# Engineering a nanobody against a DUF503 protein

The target was a DUF503 domain-containing protein from Chloroflexota.

Target sequence: MYVSGVTIRFSIKWSKSLKDKRSFTNSFKKKLQSKFNISISEIDDIDSIKFAHFGIVTTASSYKIISNRINKIYEYLNKSYLEAEMIKLEKFDLS

Starting nanobody, numbered sequentially along its chain: DVQLVESGGGLVQPGGSLRLSCAASESTVEDYNMAWYRQGPGEQRELVAVIFFFDFIRYADSVKGRFTISRDNAKNMVYLLMSNLRPEDTAVYYCNRGSNGPWGQGTQVTVSS

Here is the predicted structure of the unmutated complex.
Amino acid sequence: MYVSGVTIRFSIKWSKSLKDKRSFTNSFKKKLQSKFNISISEIDDIDSIKFAHFGIVTTASSYKIISNRINKIYEYLNKSYLEAEMIKLEKFDLS
Amino acid sequence: DVQLVESGGGLVQPGGSLRLSCAASESTVEDYNMAWYRQGPGEQRELVAVIFFFDFIRYADSVKGRFTISRDNAKNMVYLLMSNLRPEDTAVYYCNRGSNGPWGQGTQVTVSS
């Protein structure tokens, strides 16, 4: 069993309330879950209205499958955001 | 590299409406954050509206409630519907999928009585 993931941290400096943040974070989670076979949760910055920090995890039976999926997720996130909003984007491997 | 071409600008009276269009050379509007910026005479370029790849939409406070950003993924187009236009909305409007350019020529919007 292979287990790998991606962490991403956003700066949402324009957010003025938890409602603003939840609108952003719910839309982000929904889109990624619809596009990829993953589990995603906010893993830090829970009480912050200005930051969101997600952990994304997936599993596979072969290294080739999980490596390709993680690379596709990473490249999708890396090309799909405005530079001012992303602070951190990292891959990790637990296998 | 993708090419973005803005159109639909023009001269309009206060209270009028315009729809700006942004045509992309490749099928990329679905998977990118797409944004409209504007630059008035002697001013810095400012963000007007953004539609994120995950469909979250943000507007500048000055245009909220009057402008609507949208996209048509099938046509590879992004739109900005501007309603209740004011003289202070006069600017060159730019479409971009990132804040760091390169910038096209934009489309001029002039609001004058």

All structures were modeled, and every statement about binding is a prediction drawn from them, not a measurement.

## Trial 1

F56M/N100K replaced the nanobody's CDR2 Phe56, which lay against target Trp14, Ser23 and Phe24, and CDR3 Asn100, which had no lasting contact. The variant ranked worse than the starting design, which remained the running best. Met56 kept the same partners and Lys100 found none, but binder Phe52 lost target Phe24 and binder Phe53 lost target Leu32. A flexible methionine may have supported the neighboring rings less well.

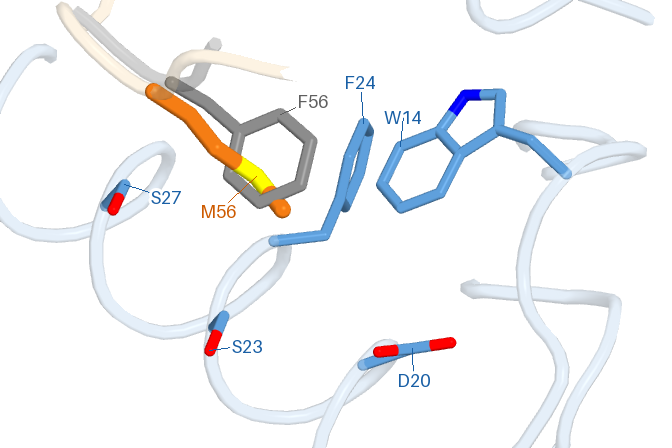
F56M near target Trp14, Ser23 and Phe24, with the old side chain gray, the new one orange and target residues blue. Only one of the repeated predictions is pictured each time, with dashes for its possible hydrogen bonds; the discussion ignores those that don't recur across predictions.

## Trial 2

Y32Q/N33M/F53R altered CDR1 and CDR2. Tyr32 had touched target Lys79, Asn33 had hydrogen-bonded to the target Ser80 backbone, and Phe53 had nestled among target Phe28, Lys31, Leu32, Tyr76 and Ser80. The combination was predicted to impair binding severely, and no reliable complex emerged. Burying arginine's charge and removing the hydrogen bond were both plausible costs.

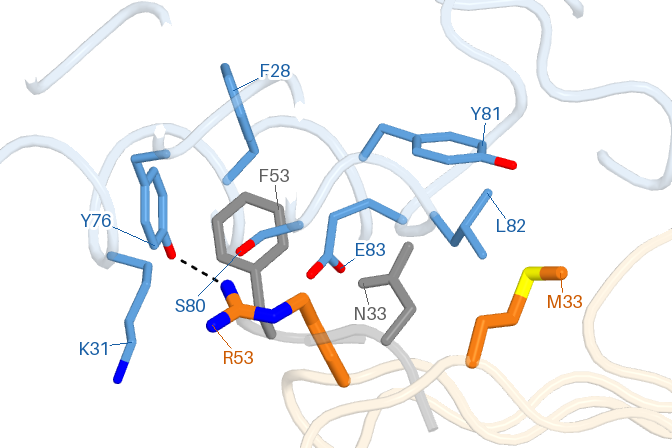
F53R and N33M near target Phe28, Tyr76 and Ser80.

## Trial 3

F54Y/F56Y added hydroxyls to two CDR2 rings. Phe54 had covered target Phe24, Ser27, Phe28 and Lys31, beside the patch held by Phe56. This design ranked far worse and could not be placed with confidence. The hydroxyls may have lacked room or hydrogen-bonding partners.

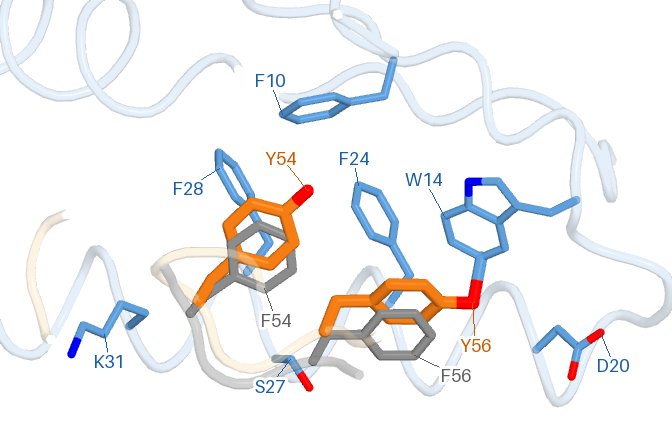
F54Y and F56Y near target Trp14, Phe24 and Phe28.

## Trial 4

V50P/F54M/R58Q replaced Val50, which touched target Leu82, Phe54 on the target helix, and Arg58, which leaned on target Trp14. A large loss of binding was predicted, with no dependable pose. Proline might have distorted the strand leading into CDR2, although any of the replacements could have contributed.

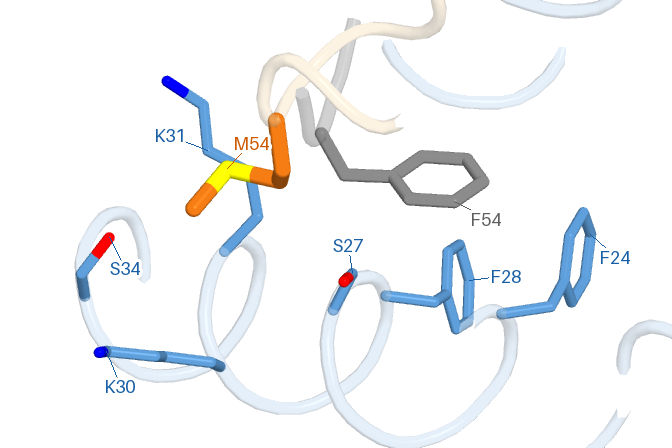
F54M near target Phe24, Phe28 and Lys31, superimposed on the earlier pose.

## Trial 5

E30D/F52T shortened Glu30, which grazed target Lys31, and Phe52, which met target Phe24 and Glu85. The pair ranked far worse, and its placement was uncertain. Since Glu30 was peripheral, losing the ring seemed the likelier cause.

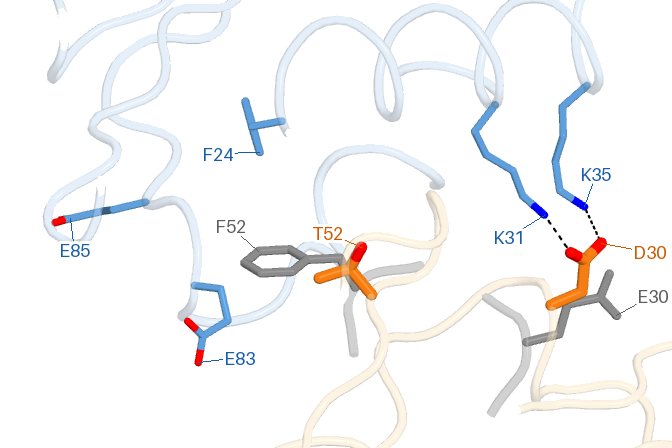
E30D and F52T near target Phe24, Lys31 and Glu85.

## Trial 6

E30D/N33F/G98F shortened Glu30 again and put rings in place of Asn33, beside target Ser80 to Leu82, and CDR3 Gly98, which brushed target Leu82. Predicted binding fell sharply, leaving no trustworthy complex. The rings could have crowded this target loop, and phenylalanine could not supply asparagine's hydrogen bond.

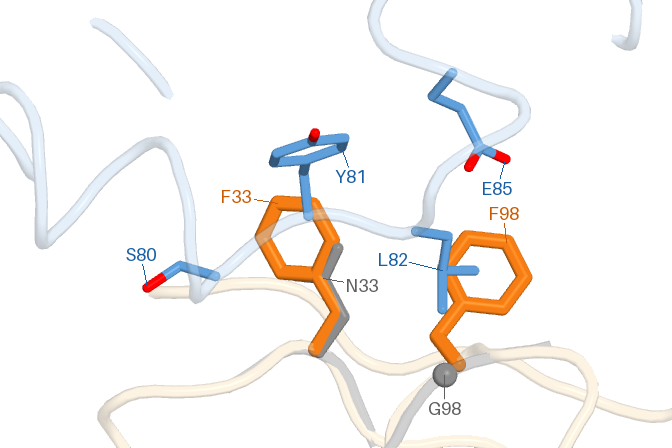
N33F and G98F near target Ser80, Tyr81 and Leu82, superimposed on the earlier pose.

## Trial 7

F52T/G98S/N100G removed the ring contacting target Phe24 and Glu85 and altered two CDR3 residues with little or no contact. It ranked far worse, without a credible pose. Sharing F52T with trial 5, it strengthened the suspicion that this ring mattered.

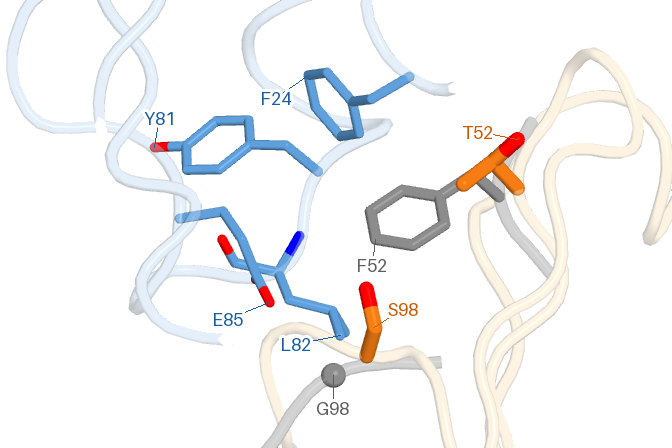
F52T and G98S near target Phe24, Leu82 and Glu85, superimposed on the earlier pose.

## Trial 8

E30L/F54R/N100Y replaced Glu30 and Phe54, both near target Lys31, and the uninvolved Asn100. These changes were predicted to impair binding greatly, and the model settled on no clear arrangement. Removing an acid and adding a base may have been unfavorable beside the lysine-rich target helix.

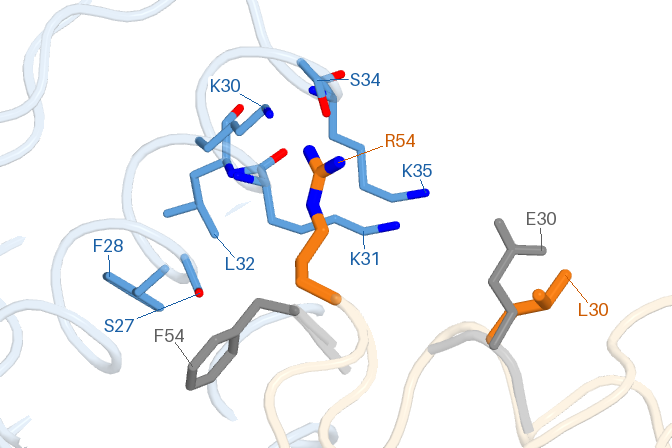
F54R and E30L near target Lys30, Lys31 and Lys35, superimposed on the earlier pose.

## Trial 9

Y32E/F54S/R58H replaced Tyr32 beside target Lys79, Phe54 on the target helix, and Arg58 against target Trp14. The variant ranked better and became the running best.

Ser54 gave up target Phe24 and Phe28 but hydrogen-bonded to target Ser27. His58 retained target Trp14, while Glu32 made no stable contact. Binder Asp31 gained a salt bridge to target Lys31, and binder Phe52 reached target Trp14 and Tyr81, although binder Phe53 lost target Leu32. These gains may have offset the missing ring, but no single replacement could be credited.

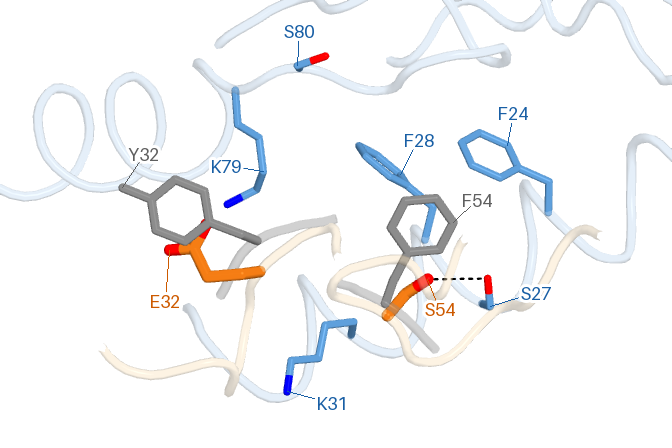
F54S and Y32E near target Ser27, Lys31 and Lys79.

## Trial 10

F52I/F53I/H58M removed three rings. Phe52 had touched target Trp14, Phe24, Tyr81 and Ala84, Phe53 had sat between target Phe28 and Tyr76, and His58 had met target Trp14. The design ranked far below the running best and yielded no convincing complex. Hydrophobicity alone apparently could not substitute for flat aromatic surfaces.

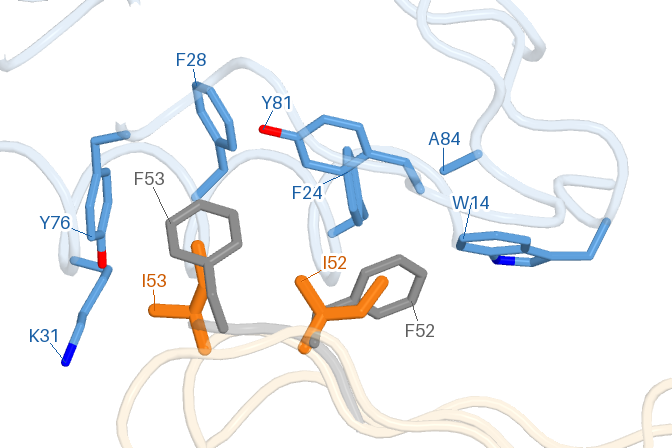
F53I and F52I near target Phe24, Phe28 and Tyr81, superimposed on the earlier pose.

## Trial 11

D31M/F53Y/F56Y replaced Asp31, salt-bridged to target Lys31 and Lys35, and added hydroxyls to the rings facing target Phe28 and Phe24. Binding was predicted to suffer badly, and the pose was unresolved. Methionine could not pair with the lysines, and the hydroxyls may have fitted poorly.

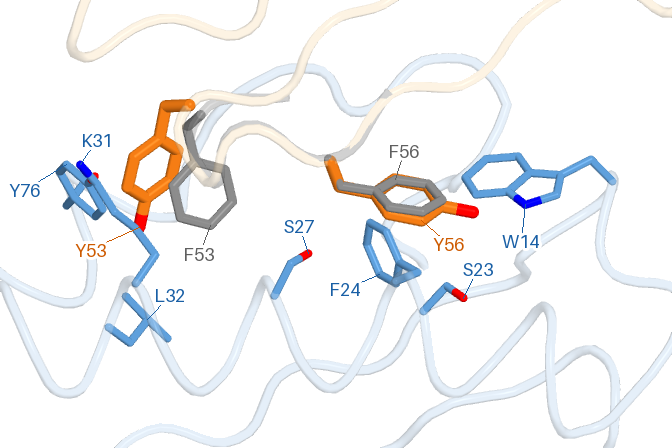
F53Y and F56Y near target Trp14, Phe24 and Tyr76, superimposed on the earlier pose.

## Trial 12

S54F/G98S restored phenylalanine where Ser54 had hydrogen-bonded to target Ser27, and replaced Gly98, which skimmed target Ser80 and Leu82. The pair was predicted to improve binding and was carried forward.

Phe54 again covered target Phe24, Ser27, Phe28 and Lys31, while Ser98 remained marginal. Binder Phe53 recovered target Leu32, and binder Asp31 hydrogen-bonded to target Tyr76. Renewed hydrophobic burial was the likelier explanation, suggesting that serine at 54 had been merely tolerated.

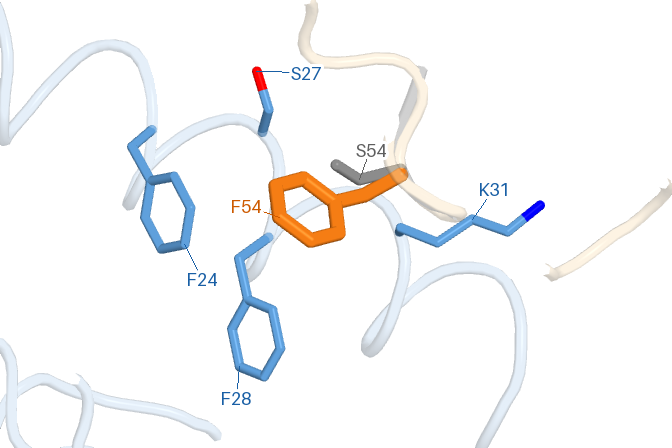
S54F near target Phe24, Ser27, Phe28 and Lys31.

## Trial 13

F54L/F56Q replaced both rings flanking target Phe24, one with a branched hydrocarbon and one with an amide. The result ranked far worse, with no reliable placement. The smaller side chains probably left the target's aromatic patch poorly covered.

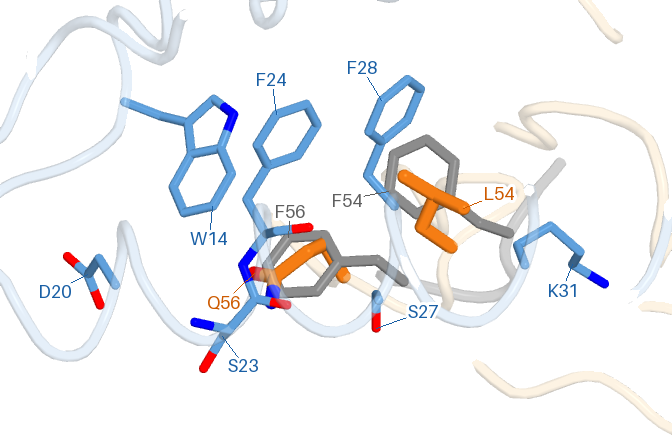
F54L and F56Q near target Trp14, Phe24 and Phe28.

## Trial 14

E32Y/F52Y/F53W restored tyrosine in place of Glu32, which grazed target Lys79, and enlarged two rings. Phe52 had touched target Trp14, Phe24, Tyr81 and Ala84, and Phe53 had occupied the pocket around target Phe28, Leu32 and Tyr76. This variant ranked better, becoming the running best.

Tyr52 left target Trp14 and Ala84 but hydrogen-bonded to target Glu85. Trp53 extended to target Leu77 and hydrogen-bonded to target Tyr81, while Tyr32 stayed peripheral. Binder Asp55 took over from Asp31 in pairing with target Lys31, and framework Leu47 met target Leu82 as binder Ala35 and Tyr37 withdrew. Both larger rings plausibly helped by combining packing with a satisfied polar group, though neither was tested alone.

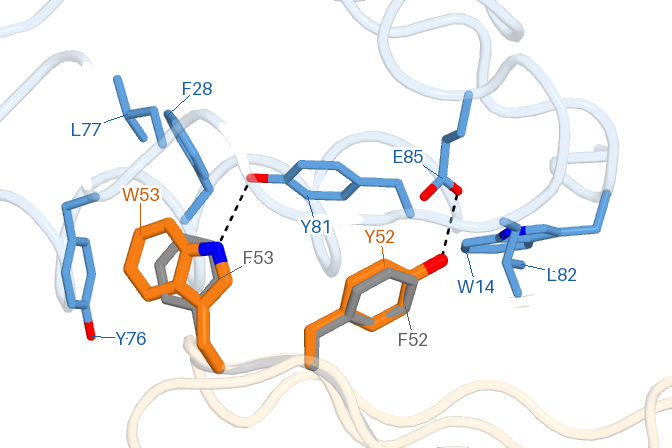
F53W and F52Y near target Phe28, Leu77, Tyr81 and Glu85.

## Trial 15

D31N/Y52E neutralized Asp31, which engaged target Lys35 and Tyr76, and replaced Tyr52, which bridged target Phe24, Tyr81 and Glu85. A steep decline in binding was predicted. Asn31 held no lasting contact, Glu52 turned to the backbone of target Leu82 and Glu83, and binder Trp53 lost its hydrogen bond. The new contacts apparently could not repay the lost salt bridge and aromatic packing.

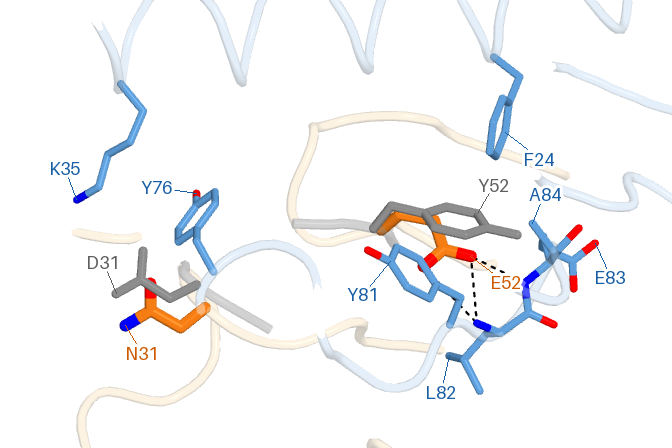
Y52E and D31N near target Lys35, Tyr76, Leu82 and Glu83.

## Trial 16

F54Y/S98D/S99T changed Phe54 on the target helix, Ser98 against target Ser80, and Ser99, which brushed target Tyr81. The design ranked far worse. Tyr54 kept its partners and added target Tyr81, Asp98 disengaged, and Thr99 touched target Leu82. Although binder Glu30 paired with target Lys35, binder Tyr52 shifted toward target Glu83, losing target Phe24 and its hydrogen bond to Glu85. That displacement may have outweighed the gains.

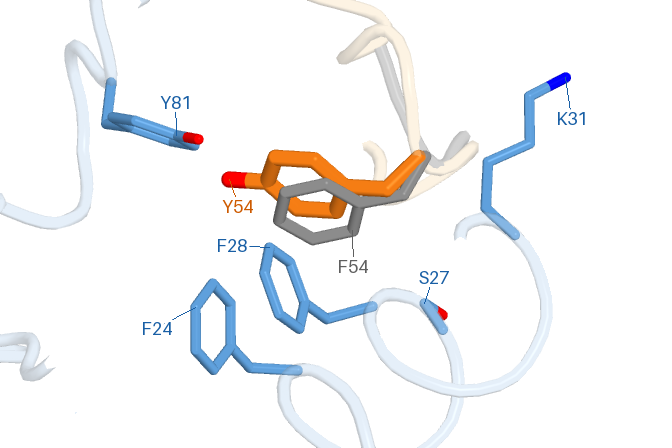
F54Y near target Phe24, Phe28 and Tyr81.

## Trial 17

W53F/F54Y/H58F altered Trp53 in the target pocket, Phe54 beside it, and His58 against target Trp14. Although every position stayed aromatic, the set was predicted to impair binding severely and gave no dependable complex. Phenylalanine could not form tryptophan's hydrogen bond, and tyrosine at 54 again accompanied a poor result.

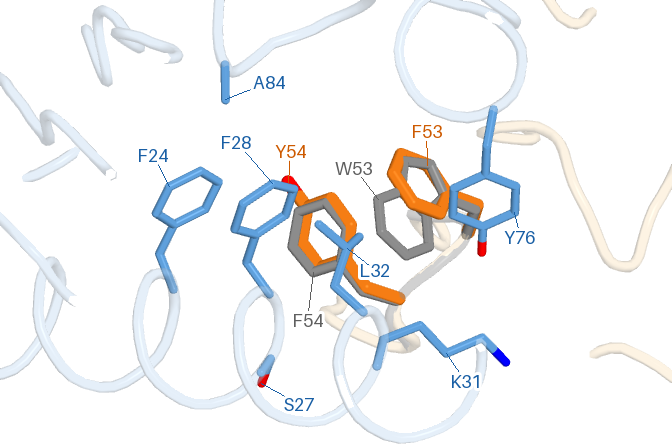
W53F and F54Y near target Phe24, Phe28 and Tyr76.

## Trial 18

W53I/F56Y replaced Trp53, which reached target Leu32 and Leu77, and Phe56, which lay over target Trp14, Ser23 and Phe24. The pair ranked far worse. Tyr56 kept those partners and added target Ser27, but Ile53 contacted only target Tyr76 and Tyr81. Binder Asp31 also lost target Lys35 and Tyr76. An underfilled pocket may have unsettled the adjacent CDR1.

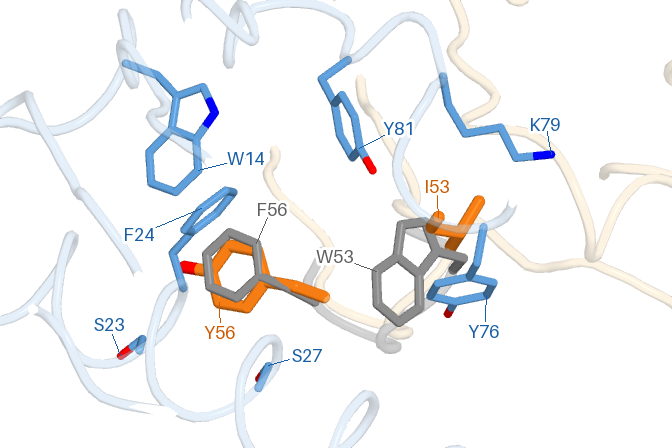
W53I and F56Y near target Trp14, Phe24, Tyr76 and Tyr81.

## Trial 19

W53F/H58R/S99K shrank Trp53 in the pocket and put basic residues in place of His58, beside target Trp14, and Ser99, near target Tyr81. Predicted binding dropped substantially. Arg58 and Lys99 formed salt bridges to target Glu85 and Glu83, respectively, but Phe53 retained only target Phe28 and Tyr76. Binder Asp31 and Asn33 lost their polar links. Peripheral charge pairs seemingly could not compensate for a loosened core.

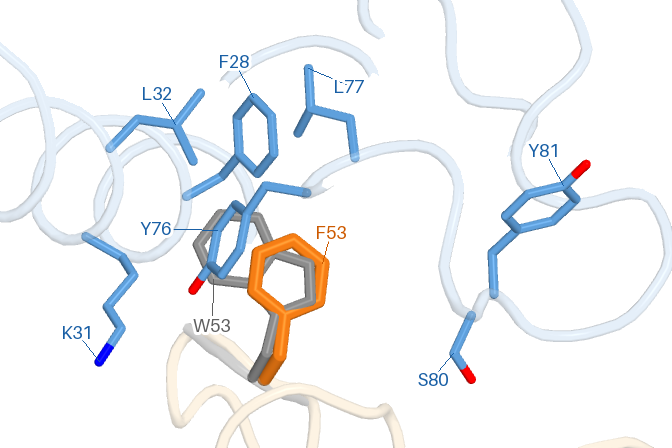
W53F near target Phe28, Leu32, Tyr76 and Leu77.

## What the predictions favored

The best design came from trial 14. It carried F52Y/F53W/R58H/G98S relative to the start, ranked far better, and had a confidently modeled interface.

Final sequence: DVQLVESGGGLVQPGGSLRLSCAASESTVEDYNMAWYRQGPGEQRELVAVIYWFDFIHYADSVKGRFTISRDNAKNMVYLLMSNLRPEDTAVYYCNRSSNGPWGQGTQVTVSS

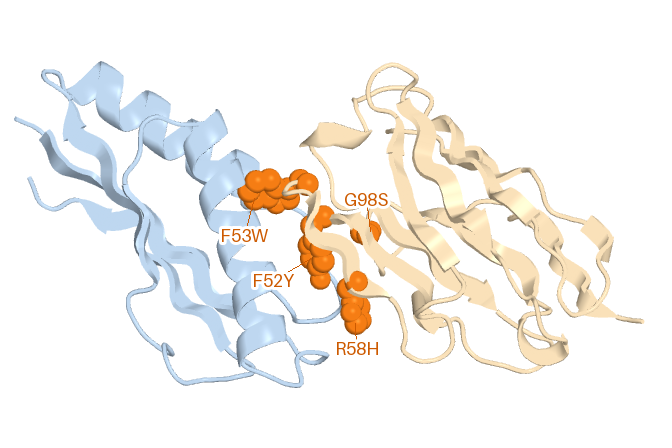
The final complex, with the target pale blue, the binder pale orange and side chains differing from the start as orange spheres.

The predictions favored an aromatic CDR2. Binder Trp53 filled the pocket lined by target Phe28, Leu32, Tyr76 and Leu77, while Tyr52 joined ring packing to a hydrogen bond with target Glu85. Phenylalanines at binder positions 54 and 56 covered the target surface running from Trp14 across Phe24 to Phe28, with His58 alongside.

Around this core, the models favored acids at binder positions 31 and 55 facing target Lys35 and Lys31, asparagine at 33 for the target Ser80 backbone, and aliphatic residues at 47 and 50 against target Leu82. Framework Asp61 also paired with target Lys16.

Most replacements were tested in groups, so individual effects remained inferences. On that evidence, the predictions argued against nonaromatic residues at binder positions 52, 53 and 56, tyrosine at 54 or 56, removing the charge at 31, and trading core packing for salt bridges at the rim.